Stepwise redesign of a minibinder for an archaeal DUF385 domain protein

The target is a DUF385 domain-containing protein from Candidatus Lokiarchaeota archaeon.

Target sequence: MEKKRRTPLEYRRYEDEIIIFAARGENATWVKNMRAYPKDVEATIGFHTFKPRIEFISEVGQKLKIIKWYIATYAKAARMLFGWDLENDDLETSNFEKLVNLLTMVLLHED
Starting binder sequence: NEEEKEEIRDILEELYSDPEESEELIEKVLEIMRTYEDYPVLAMDSTEISPEDEREDAREAAADALTVLIFLLSDLENQ

In silico complex, binder last:
Amino acid sequence: MEKKRRTPLEYRRYEDEIIIFAARGENATWVKNMRAYPKDVEATIGFHTFKPRIEFISEVGQKLKIIKWYIATYAKAARMLFGWDLENDDLETSNFEKLVNLLTMVLLHED
Amino acid sequence: NEEEKEEIRDILEELYSDPEESEELIEKVLEIMRTYEDYPVLAMDSTEISPEDEREDAREAAADALTVLIFLLSDLENQ
Repeated sequence: MEKKRRTPLEYRRYEDEIIIFAARGENATWVKNMRAYPKDVEATIGFHTFKPRIEFISEVGQKLKIIKWYIATYAKAARMLFGWDLENDDLETSNFEKLVNLLTMVLLHED
Repeated sequence: NEEEKEEIRDILEELYSDPEESEELIEKVLEIMRTYEDYPVLAMDSTEISPEDEREDAREAAADALTVLIFLLSDLENQ
């Protein structure tokens, strides 16, 4: 008998695409579930439920661009999600390689 | 409003107290988040790959819910 799990996740719209992040990377249970059974995944935003087309972002340059965008746009949330403190680091000179390797990033395409 | 903030605080206290019994509380969290359409939270439903890790998975789900609630509560108290 399949067991279902419902996970509340912060999402953002990056270039009009829904993106979600795992701070625990590939160790996150929802990441493991999604990779094992991608066709079973449903996403609900408000009262809208859809079955996304799932795209894992693995390209380092793209992940870096997204991390910089997230920190610049959502500084308060970035401290909670990434442990990032903009007061101590400059976005243009900071080395985000640790965050790139730590985070799993997923696009949820609606169509 | 004041009643919604109080309910959110009660849910936070319950999650801190018993994260392993969190499934019903997670559903309550998601119901609350639906009333804040501008808040960027989704519910992802997935099939569990390992029933043996159920206890750890429930704790992780509770931690995810707690994070979302802390975001919401912080924003409400600052507005």

Every structure and every effect described here was computed by a structure prediction model, not measured, and real binding may differ.

1. If I had to sum up the predicted effect of Glu23Asp/Ala43Trp/Ala58Lys in a word, it'd be worse, so the starting design remained the incumbent. In that design, binder Glu23 on helix 2 formed a salt bridge with target Lys3. Ala43 on strand 1 lay against target Arg6 and shared backbone hydrogen bonds with Thr44, while Ala58 on helix 3 made only slight contact with Arg5. The mutant had no dependable modelled placement, so its new contacts cannot be read. One possible reason is that tryptophan was too bulky for alanine's place in the strand.

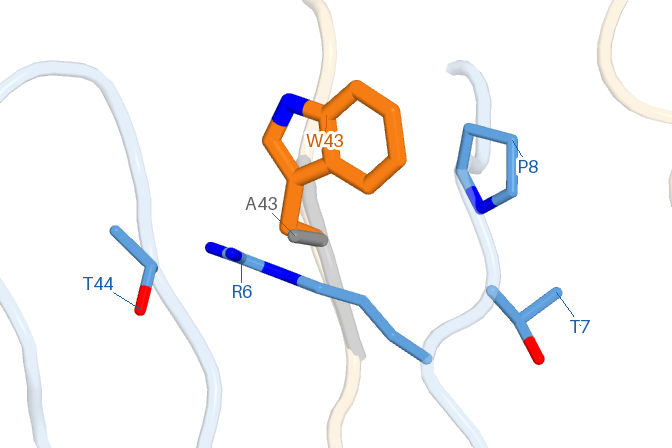
Ala43Trp with target residues Arg6, Thr7, Pro8 and Thr44, showing the old side chain in gray, the new one in orange and the target in blue. Here and below, any dashes link polar atoms that lie close in one sampled model; the text counts only contacts that most of the models share.

2. In simulations of the complex with the target, the Leu42Trp/Asp57Trp mutant bound far less favorably than the incumbent, which was kept. Binder Leu42, on strand 1, had paired through its backbone with target Leu9 and packed against Leu9 and Tyr11. Asp57, on helix 3, had rested against target Arg5. Again the model settled on no reliable pose. Tryptophan is much larger than leucine and may not have fitted beside Leu9, though the two mutations cannot be separated.

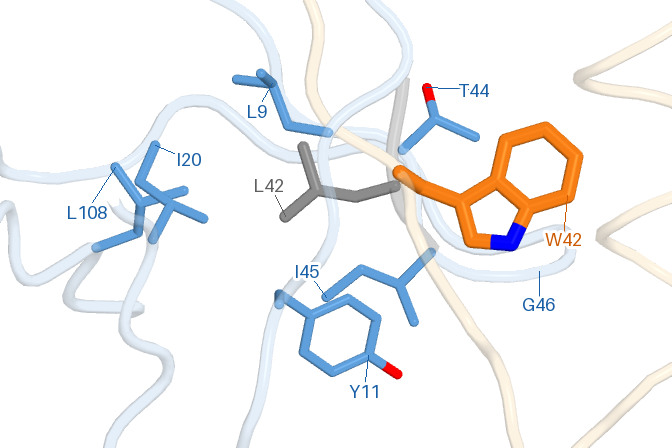
Leu42Trp with target residues Leu9, Tyr11, Ile20, Thr44, Ile45, Gly46 and Leu108.

3. With Arg34Trp/Asp45Met, the binder was predicted to rank alongside the incumbent, and neither mutation was carried forward. Binder Arg34, on helix 2, had packed on target Phe47 but sat near the like-charged Arg6; Trp34 packed instead on Thr44, Ile45 and Gly46. On strand 1, Asp45 gave up its salt bridge with Arg6, while Met45 packed on Lys4 and Arg6 and kept the backbone hydrogen bond with Glu42. The new packing may have offset the lost charge pairing.

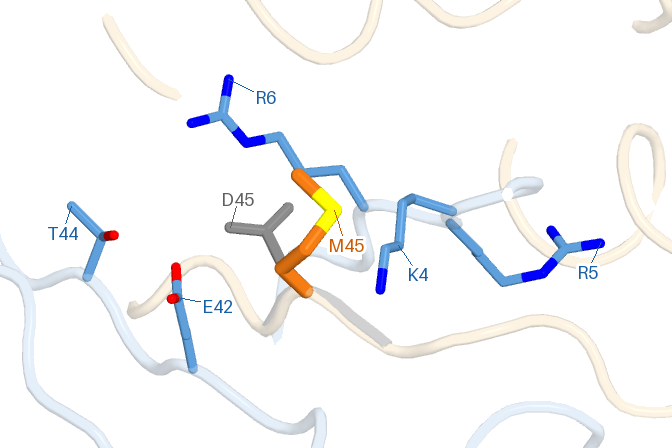
Asp45Met with target residues Lys4, Arg5, Arg6, Glu42 and Thr44.

4. Introducing Glu27Ala/Ile70Tyr into the binder left its predicted affinity for the target about unchanged, and the incumbent stood. Glu27, on helix 2, had formed a salt bridge with target Arg6; Ala27 had no steady target contact. On helix 3, Tyr70 packed on target Met80 just as Ile70 had. Binder Asp45 also paired with Arg6 in the incumbent, which may be why losing Glu27 cost little.

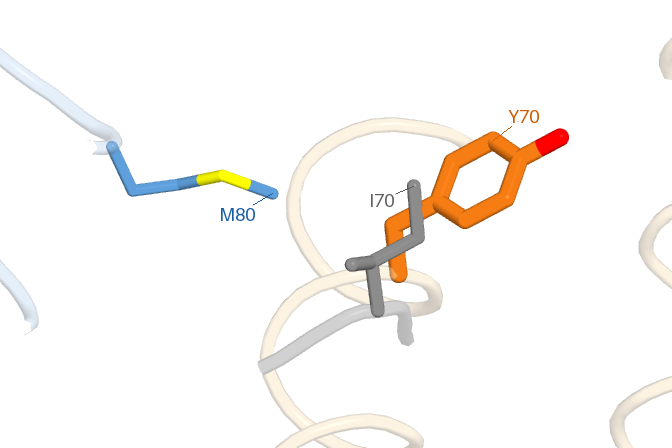
Ile70Tyr with target residue Met80.

5. The modeled complex suggested that Arg34Gln/Thr47Asp, versus the incumbent, did not appreciably change binding to the target, so the incumbent was retained. Gln34 kept only a slight contact, with target Gly46, losing the packing on Phe47 but also the like charge near Arg6. On strand 1, Thr47 had packed on target Glu2, Tyr37 and Asp40 and hydrogen-bonded to Lys4 and Asp40. Asp47 kept only the packing on Tyr37 and Asp40, and brought its negative charge close to Asp40. Relief of the Arg34–Arg6 repulsion may have balanced these losses.

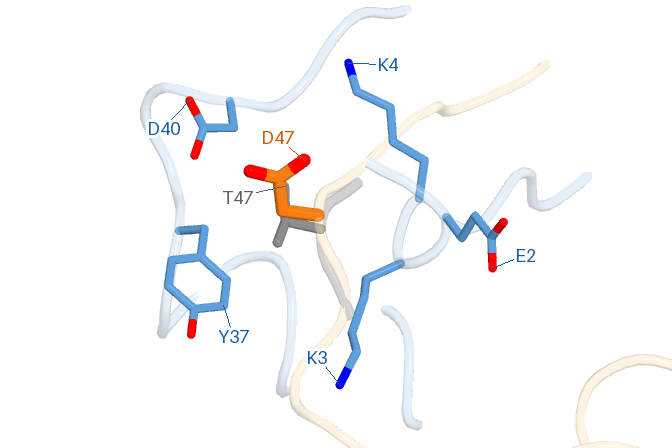
Thr47Asp with target residues Glu2, Lys3, Lys4, Tyr37 and Asp40.

6. If I had to sum up the predicted effect of Leu30Phe/Met44Leu in a word, it'd be better, and this mutant became the new incumbent. On helix 2, Leu30 had packed on target Arg6 and Pro8; Phe30 touched both and added Thr7. On strand 1, Leu44 preserved everything Met44 had done: the backbone hydrogen bond with Thr7 and packing on Leu9, Trp30, Met34 and Val41. Binder Met33 gained packing on Pro8, although Glu23 lost its salt bridge with Lys3 and Ile26 its contact with Pro8. The larger aromatic ring at position 30 may have helped, but the pair was tested only together.

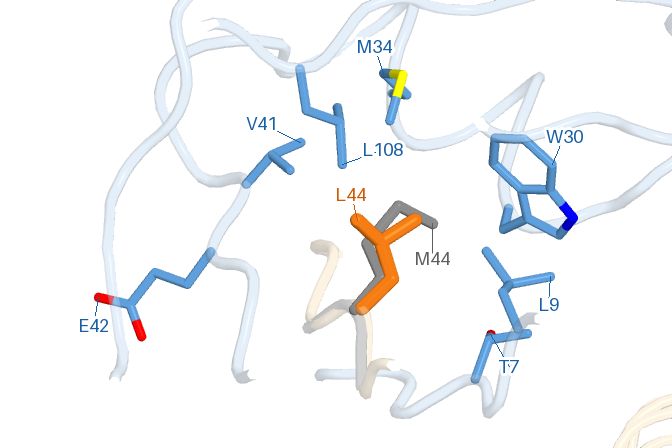
Met44Leu with target residues Thr7, Leu9, Trp30, Met34, Val41, Glu42 and Leu108.

7. In simulations of the complex with the target, the Leu42Lys/Ala43Leu mutant bound far less favorably than the incumbent, so both mutations were dropped. Binder Leu42 now packed on target Leu9, Tyr11 and Ile45 as well as pairing with Leu9 through its backbone, and Ala43 still lay against Arg6. The mutant had no trustworthy pose. A charged lysine is a poor match for the largely nonpolar surroundings of position 42, which is a likely contributor.

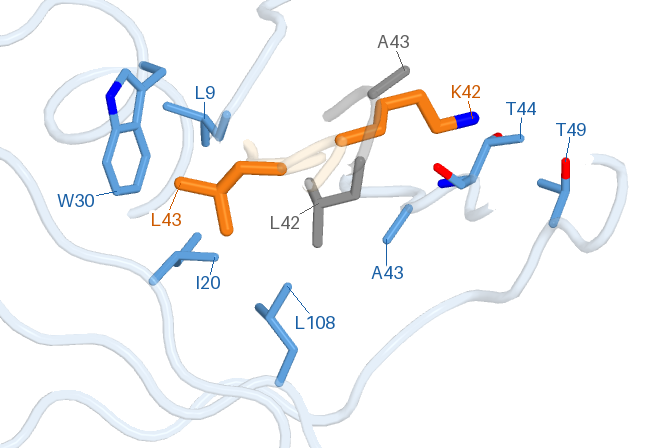
Leu42Lys and Ala43Leu laid onto the earlier design's pose, with target residues Leu9, Ile20, Trp30, Ala43, Thr44, Thr49 and Leu108.

8. With Leu42Arg/Asp45Asn/Glu48Asp, the binder was predicted to rank far below the incumbent, which was left in place. Besides Leu42's nonpolar packing, the affected contacts were the Asp45 salt bridge with target Arg6 and those of Glu48, in the loop after strand 1: a backbone pairing with Lys3, a salt bridge with Arg5 and a hydrogen bond to Asn33. No pose was clear enough to show what replaced them. As with lysine, arginine's charge probably suited position 42 badly, but three mutations were made at once.

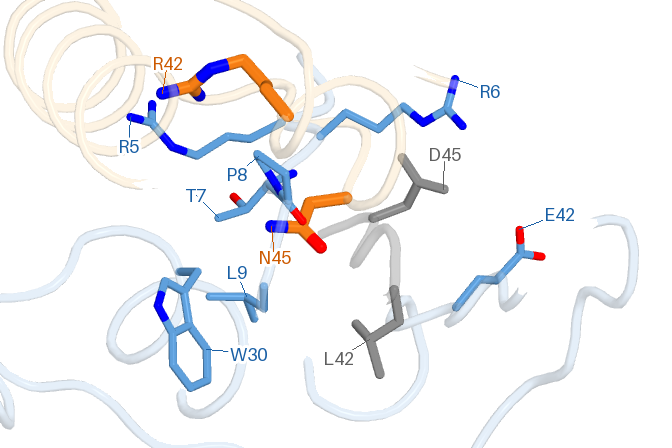
Leu42Arg and Asp45Asn laid onto the earlier design's pose, with target residues Arg5, Arg6, Thr7, Pro8, Leu9, Trp30 and Glu42.

9. Introducing Pro40Ser/Glu60Met into the binder decreased its predicted affinity for the target, and the incumbent was kept. In the loop before strand 1, Ser40 retained Pro40's backbone hydrogen bond with target Tyr11 and its packing there, but lost contact with Arg12. On helix 3, Glu60 had formed a salt bridge with target Arg24 and hydrogen bonds to Thr29; Met60 only packed on Arg24. The likeliest cost was that uncharged methionine could not replace those polar contacts.

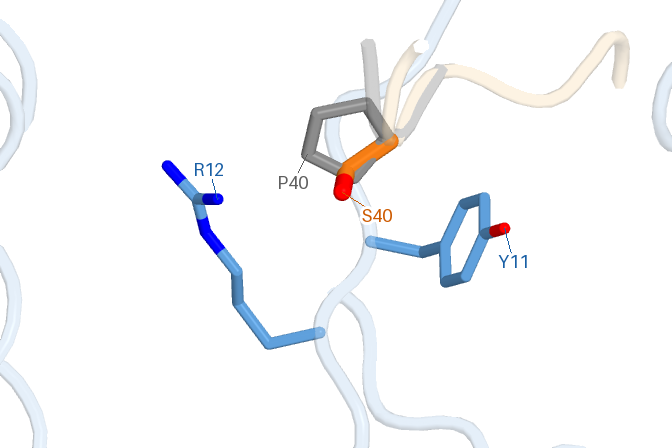
Pro40Ser with target residues Tyr11 and Arg12.

10. The modeled complex suggested that Thr47Ile/Glu52Ser, versus the incumbent, tightened binding to the target, and the mutant took over as incumbent. Ile47 gave up Thr47's hydrogen bonds to target Lys4 and Asp40, but packed on Lys4 as well as on Glu2, Tyr37 and Asp40. Position 52, in a loop, had no steady target contact before or after. The larger nonpolar side chain at 47 may have more than repaid the lost hydrogen bonds.

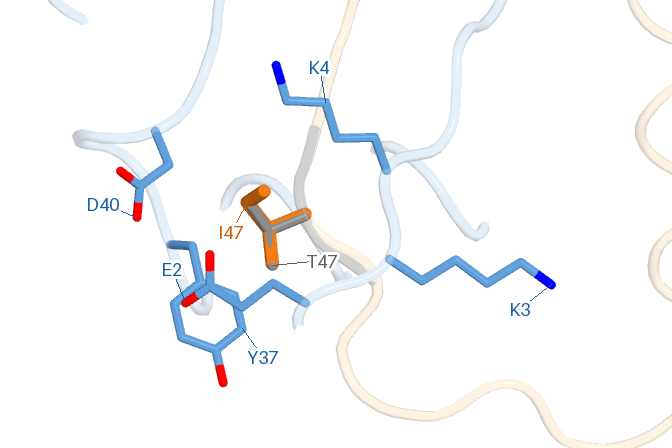
Thr47Ile with target residues Glu2, Lys3, Lys4, Tyr37 and Asp40.

11. If I had to sum up the predicted effect of Glu60Asp/Ala61Gln in a word, it'd be worse, so the incumbent held. Asp60 kept the salt bridge with target Arg24 and the hydrogen bonds to Thr29, exchanging packing on Arg24 for packing on Thr29. Next to it on helix 3, Gln61 packed on Arg5, which Ala61 had only grazed. Several other binder residues gained contacts too, so the contacts do not explain the decline.

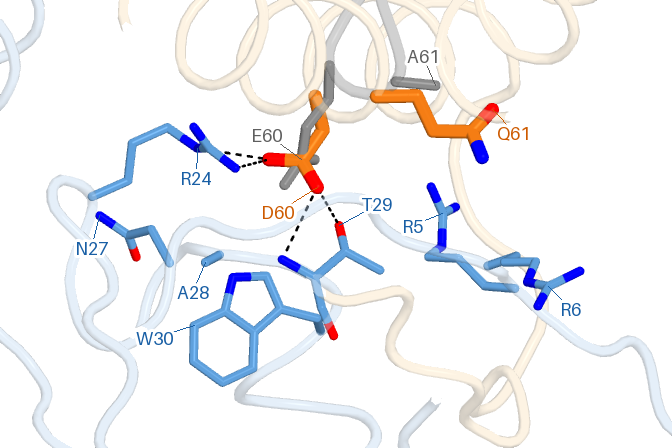
Glu60Asp and Ala61Gln with target residues Arg5, Arg6, Arg24, Asn27, Ala28, Thr29 and Trp30.

12. In simulations of the complex with the target, the Leu42Asn/Glu48Asp/Asp64Lys mutant bound far less favorably than the incumbent, which stayed. It put a polar side chain at 42, shortened the acid at 48, and reversed the charge at 64, where Asp64 on helix 3 had packed on target Thr7 and Pro8. No firm pose emerged. Polar asparagine could hardly replace leucine's nonpolar packing on Leu9, Tyr11 and Ile45, which may account for part of the loss.

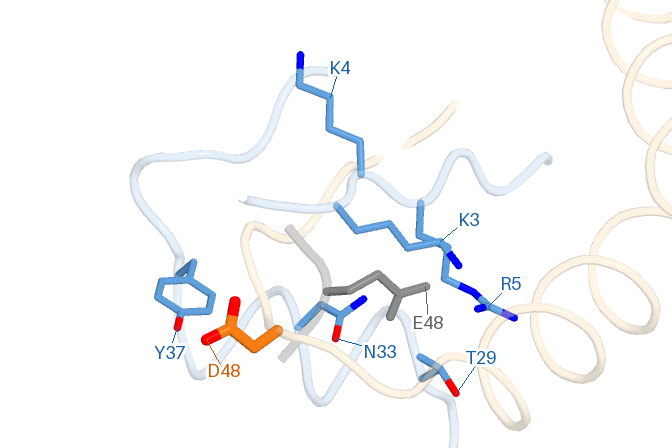
Glu48Asp laid onto the earlier design's pose, with target residues Lys3, Lys4, Arg5, Thr29, Asn33 and Tyr37.

13. With Ile49Val/Ile70Arg/Phe71Leu, the binder was predicted to rank far above the incumbent, and it became the new one. In the loop after strand 1, Val49 kept the backbone hydrogen bond to target Asn33 and the packing on Asn33 and Ala36, trading Lys32 for Tyr37. On helix 3, Arg70 made only the slight contact with Met80 that Ile70 had made. Leu71 kept Glu10 and Met80, lost Arg12, and gained Ala77 and Leu81. Better nonpolar packing around Leu71 may have contributed, though no single mutation can be credited.

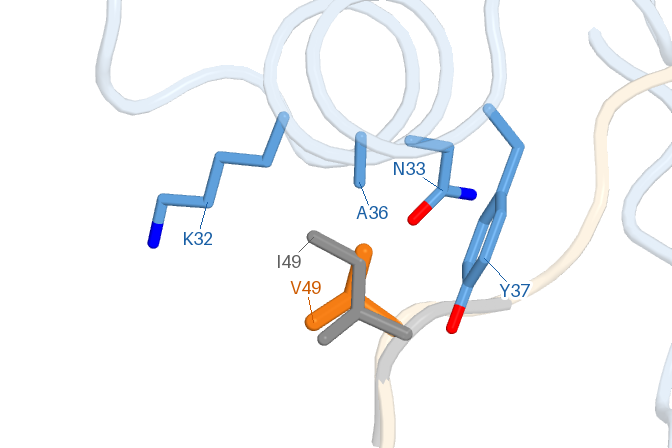
Ile49Val with target residues Lys32, Asn33, Ala36 and Tyr37.

14. Introducing Ser46Thr/Asp57Val/Ala61Gln into the binder decreased its predicted affinity for the target, and none of the three was kept. On strand 1, Thr46 reproduced Ser46's backbone pairing with target Arg5 and its hydrogen bond to and packing on Asn33. Gln61 gained a side-chain hydrogen bond to the backbone of Arg6. Val57, however, only packed on Arg5, where Asp57 had formed a salt bridge; that lost charge pairing is the most visible likely cause.

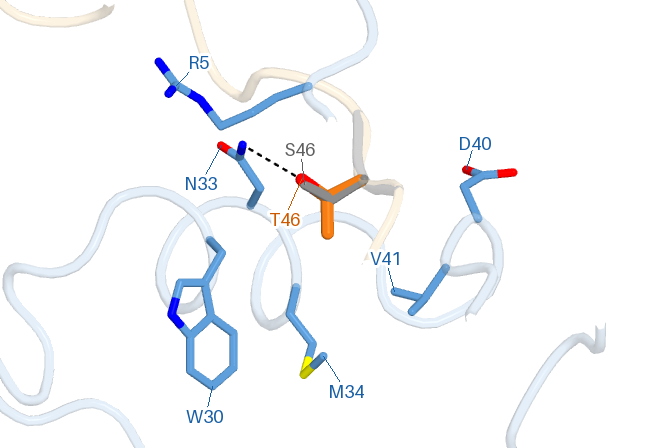
Ser46Thr with target residues Arg5, Trp30, Asn33, Met34, Asp40 and Val41.

15. The modeled complex suggested that Arg55Glu/Asp64Glu, versus the incumbent, loosened binding to the target, so the incumbent remained. Position 55, on helix 3, had no steady target contact with either residue. Glu64 kept Asp64's packing on target Thr7 and Pro8 and added Leu9. Elsewhere, Glu27 gained a salt bridge with Arg6, but Phe30 lost Thr7, Met33 lost Pro8 and Leu42 lost its packing on Leu9. Those nonpolar losses may have outweighed the gains.

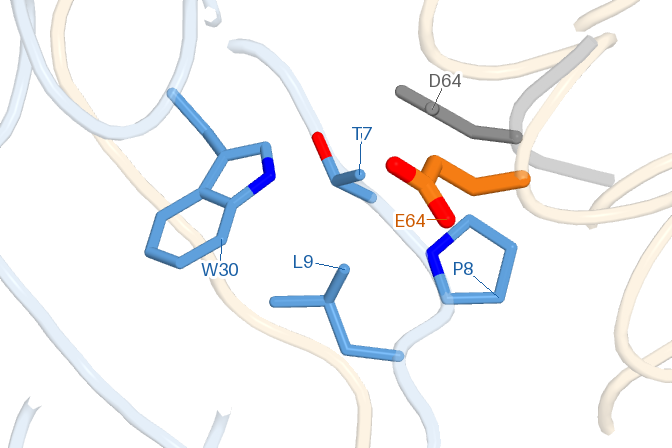
Asp64Glu with target residues Thr7, Pro8, Leu9 and Trp30.

16. If I had to sum up the predicted effect of Ala43Glu/Glu60Asp in a word, it'd be worse, and the incumbent stood. Glu43 kept the backbone pairing with target Thr44 and added a salt bridge with Arg6. Asp60 kept its polar contacts with Arg24 and Thr29 but no longer packed on Arg24. Meanwhile Asp45 lost its packing on Arg6 and Met33 its contact with Pro8. With Asp45 already serving Arg6, another acid nearby may have added little.

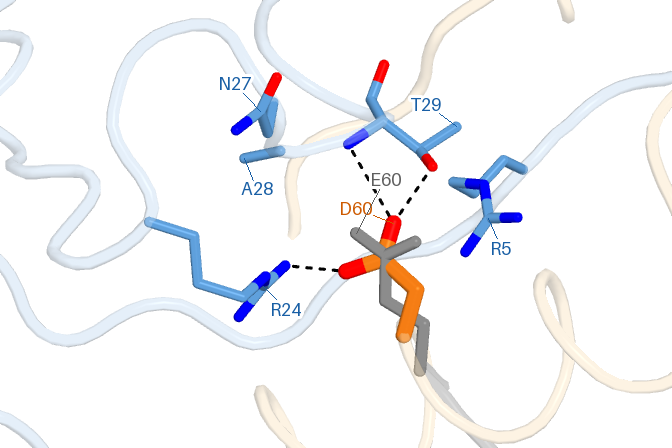
Glu60Asp with target residues Arg5, Arg24, Asn27, Ala28 and Thr29.

17. In simulations of the complex with the target, the Tyr39Arg/Glu48Asp/Asp64Arg mutant bound far less favorably than the incumbent, which was retained. In the loop before strand 1, Tyr39 had hydrogen-bonded to target Glu10 and Arg12; Arg39 made only a slight contact with Tyr11. Asp48 kept the backbone pairing with Lys3 and the salt bridge with Arg5 but lost the hydrogen bond to Asn33. Arg64 still packed on Thr7 and Pro8, and also on Leu9. The lost hydrogen bonds at 39 and 48 probably contributed.

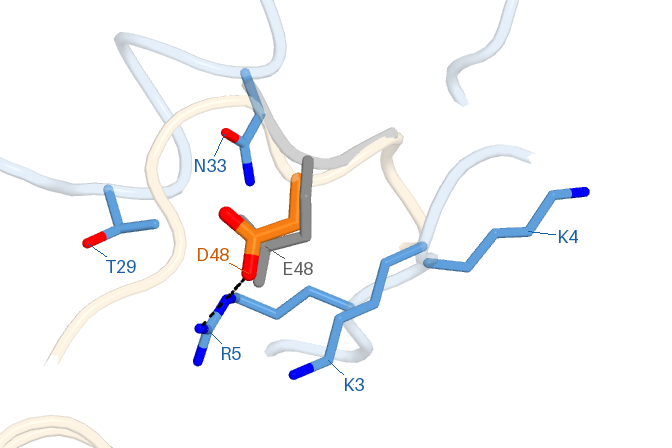
Glu48Asp with target residues Lys3, Lys4, Arg5, Thr29 and Asn33.

18. With Ser46Thr/Glu60Asp, the binder was predicted to rank far below the incumbent, so neither mutation was adopted. Thr46 again matched Ser46's contacts with target Arg5 and Asn33. Asp60 kept the salt bridge with Arg24 and the hydrogen bonds to Thr29, losing only its packing on Arg24, and Leu42 lost its packing on Leu9. These changes look too small to explain so large a predicted drop.

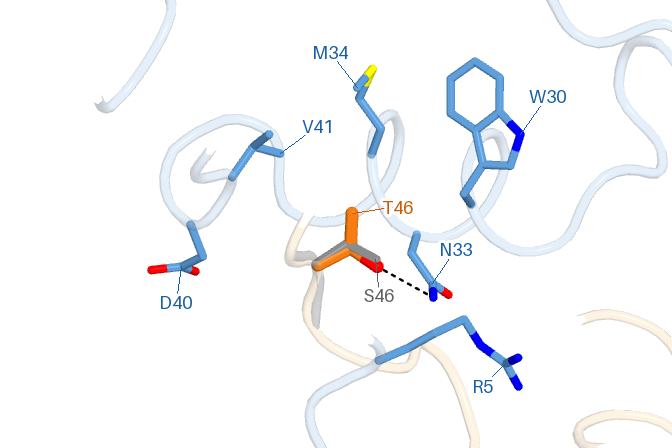
Ser46Thr with target residues Arg5, Trp30, Asn33, Met34, Asp40 and Val41.

The best design overall was therefore the mutant from paragraph 13. It carries Leu30Phe, Met44Leu, Thr47Ile, Ile49Val, Glu52Ser, Ile70Arg and Phe71Leu, and is predicted to bind far better than the starting design.

Final binder sequence: NEEEKEEIRDILEELYSDPEESEELIEKVFEIMRTYEDYPVLALDSIEVSPSDEREDAREAAADALTVLRLLLSDLENQ

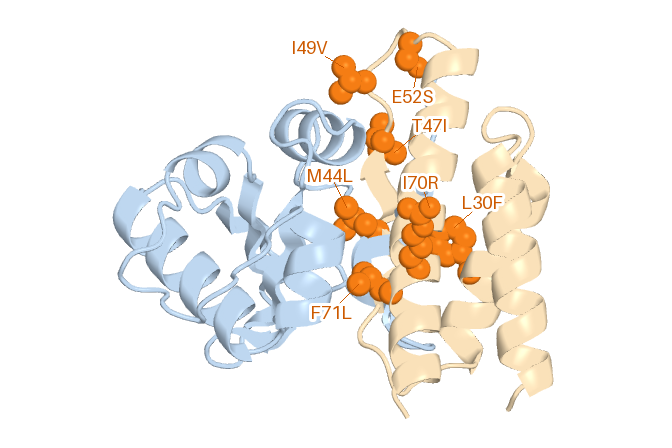
The whole final complex, with the target in pale blue, the binder in pale orange and the side chains that differ from the start as orange spheres.

What this target wants from a binder, as far as the predictions show, is a strand that pairs with its own edge, backed by two helices. Binder residues 42 to 48 form that strand and the start of the next loop, and their backbones pair largely with target residues Lys3 to Leu9. Position 42 calls for leucine: tryptophan, lysine, arginine and asparagine all appeared in mutants predicted to be far worse, though always with other mutations. Position 43 seems to favor a small residue, since tryptophan, leucine and glutamate all came in losing combinations. Nonpolar side chains are favored at 30, 44, 47, 49 and 71, where phenylalanine, leucine, isoleucine, valine and leucine arrived in the improved designs.

Around this core, the target's positive residues favor acids. Glu48 and Asp57 face Arg5, and Glu60 faces Arg24 while also hydrogen-bonding to Thr29. Shortening Glu48 or Glu60 to aspartate is best avoided, as each change occurred only in weaker mutants, although its own share is unproven. The same caution covers replacing Tyr39, Ser46 or Asp64. Positions 27 and 34 look more forgiving: Glu27Ala, Arg34Trp and Arg34Gln each sat in a mutant predicted to be about neutral. Contacts alone are an incomplete guide, because some mutants kept nearly all of theirs and were still predicted to bind worse.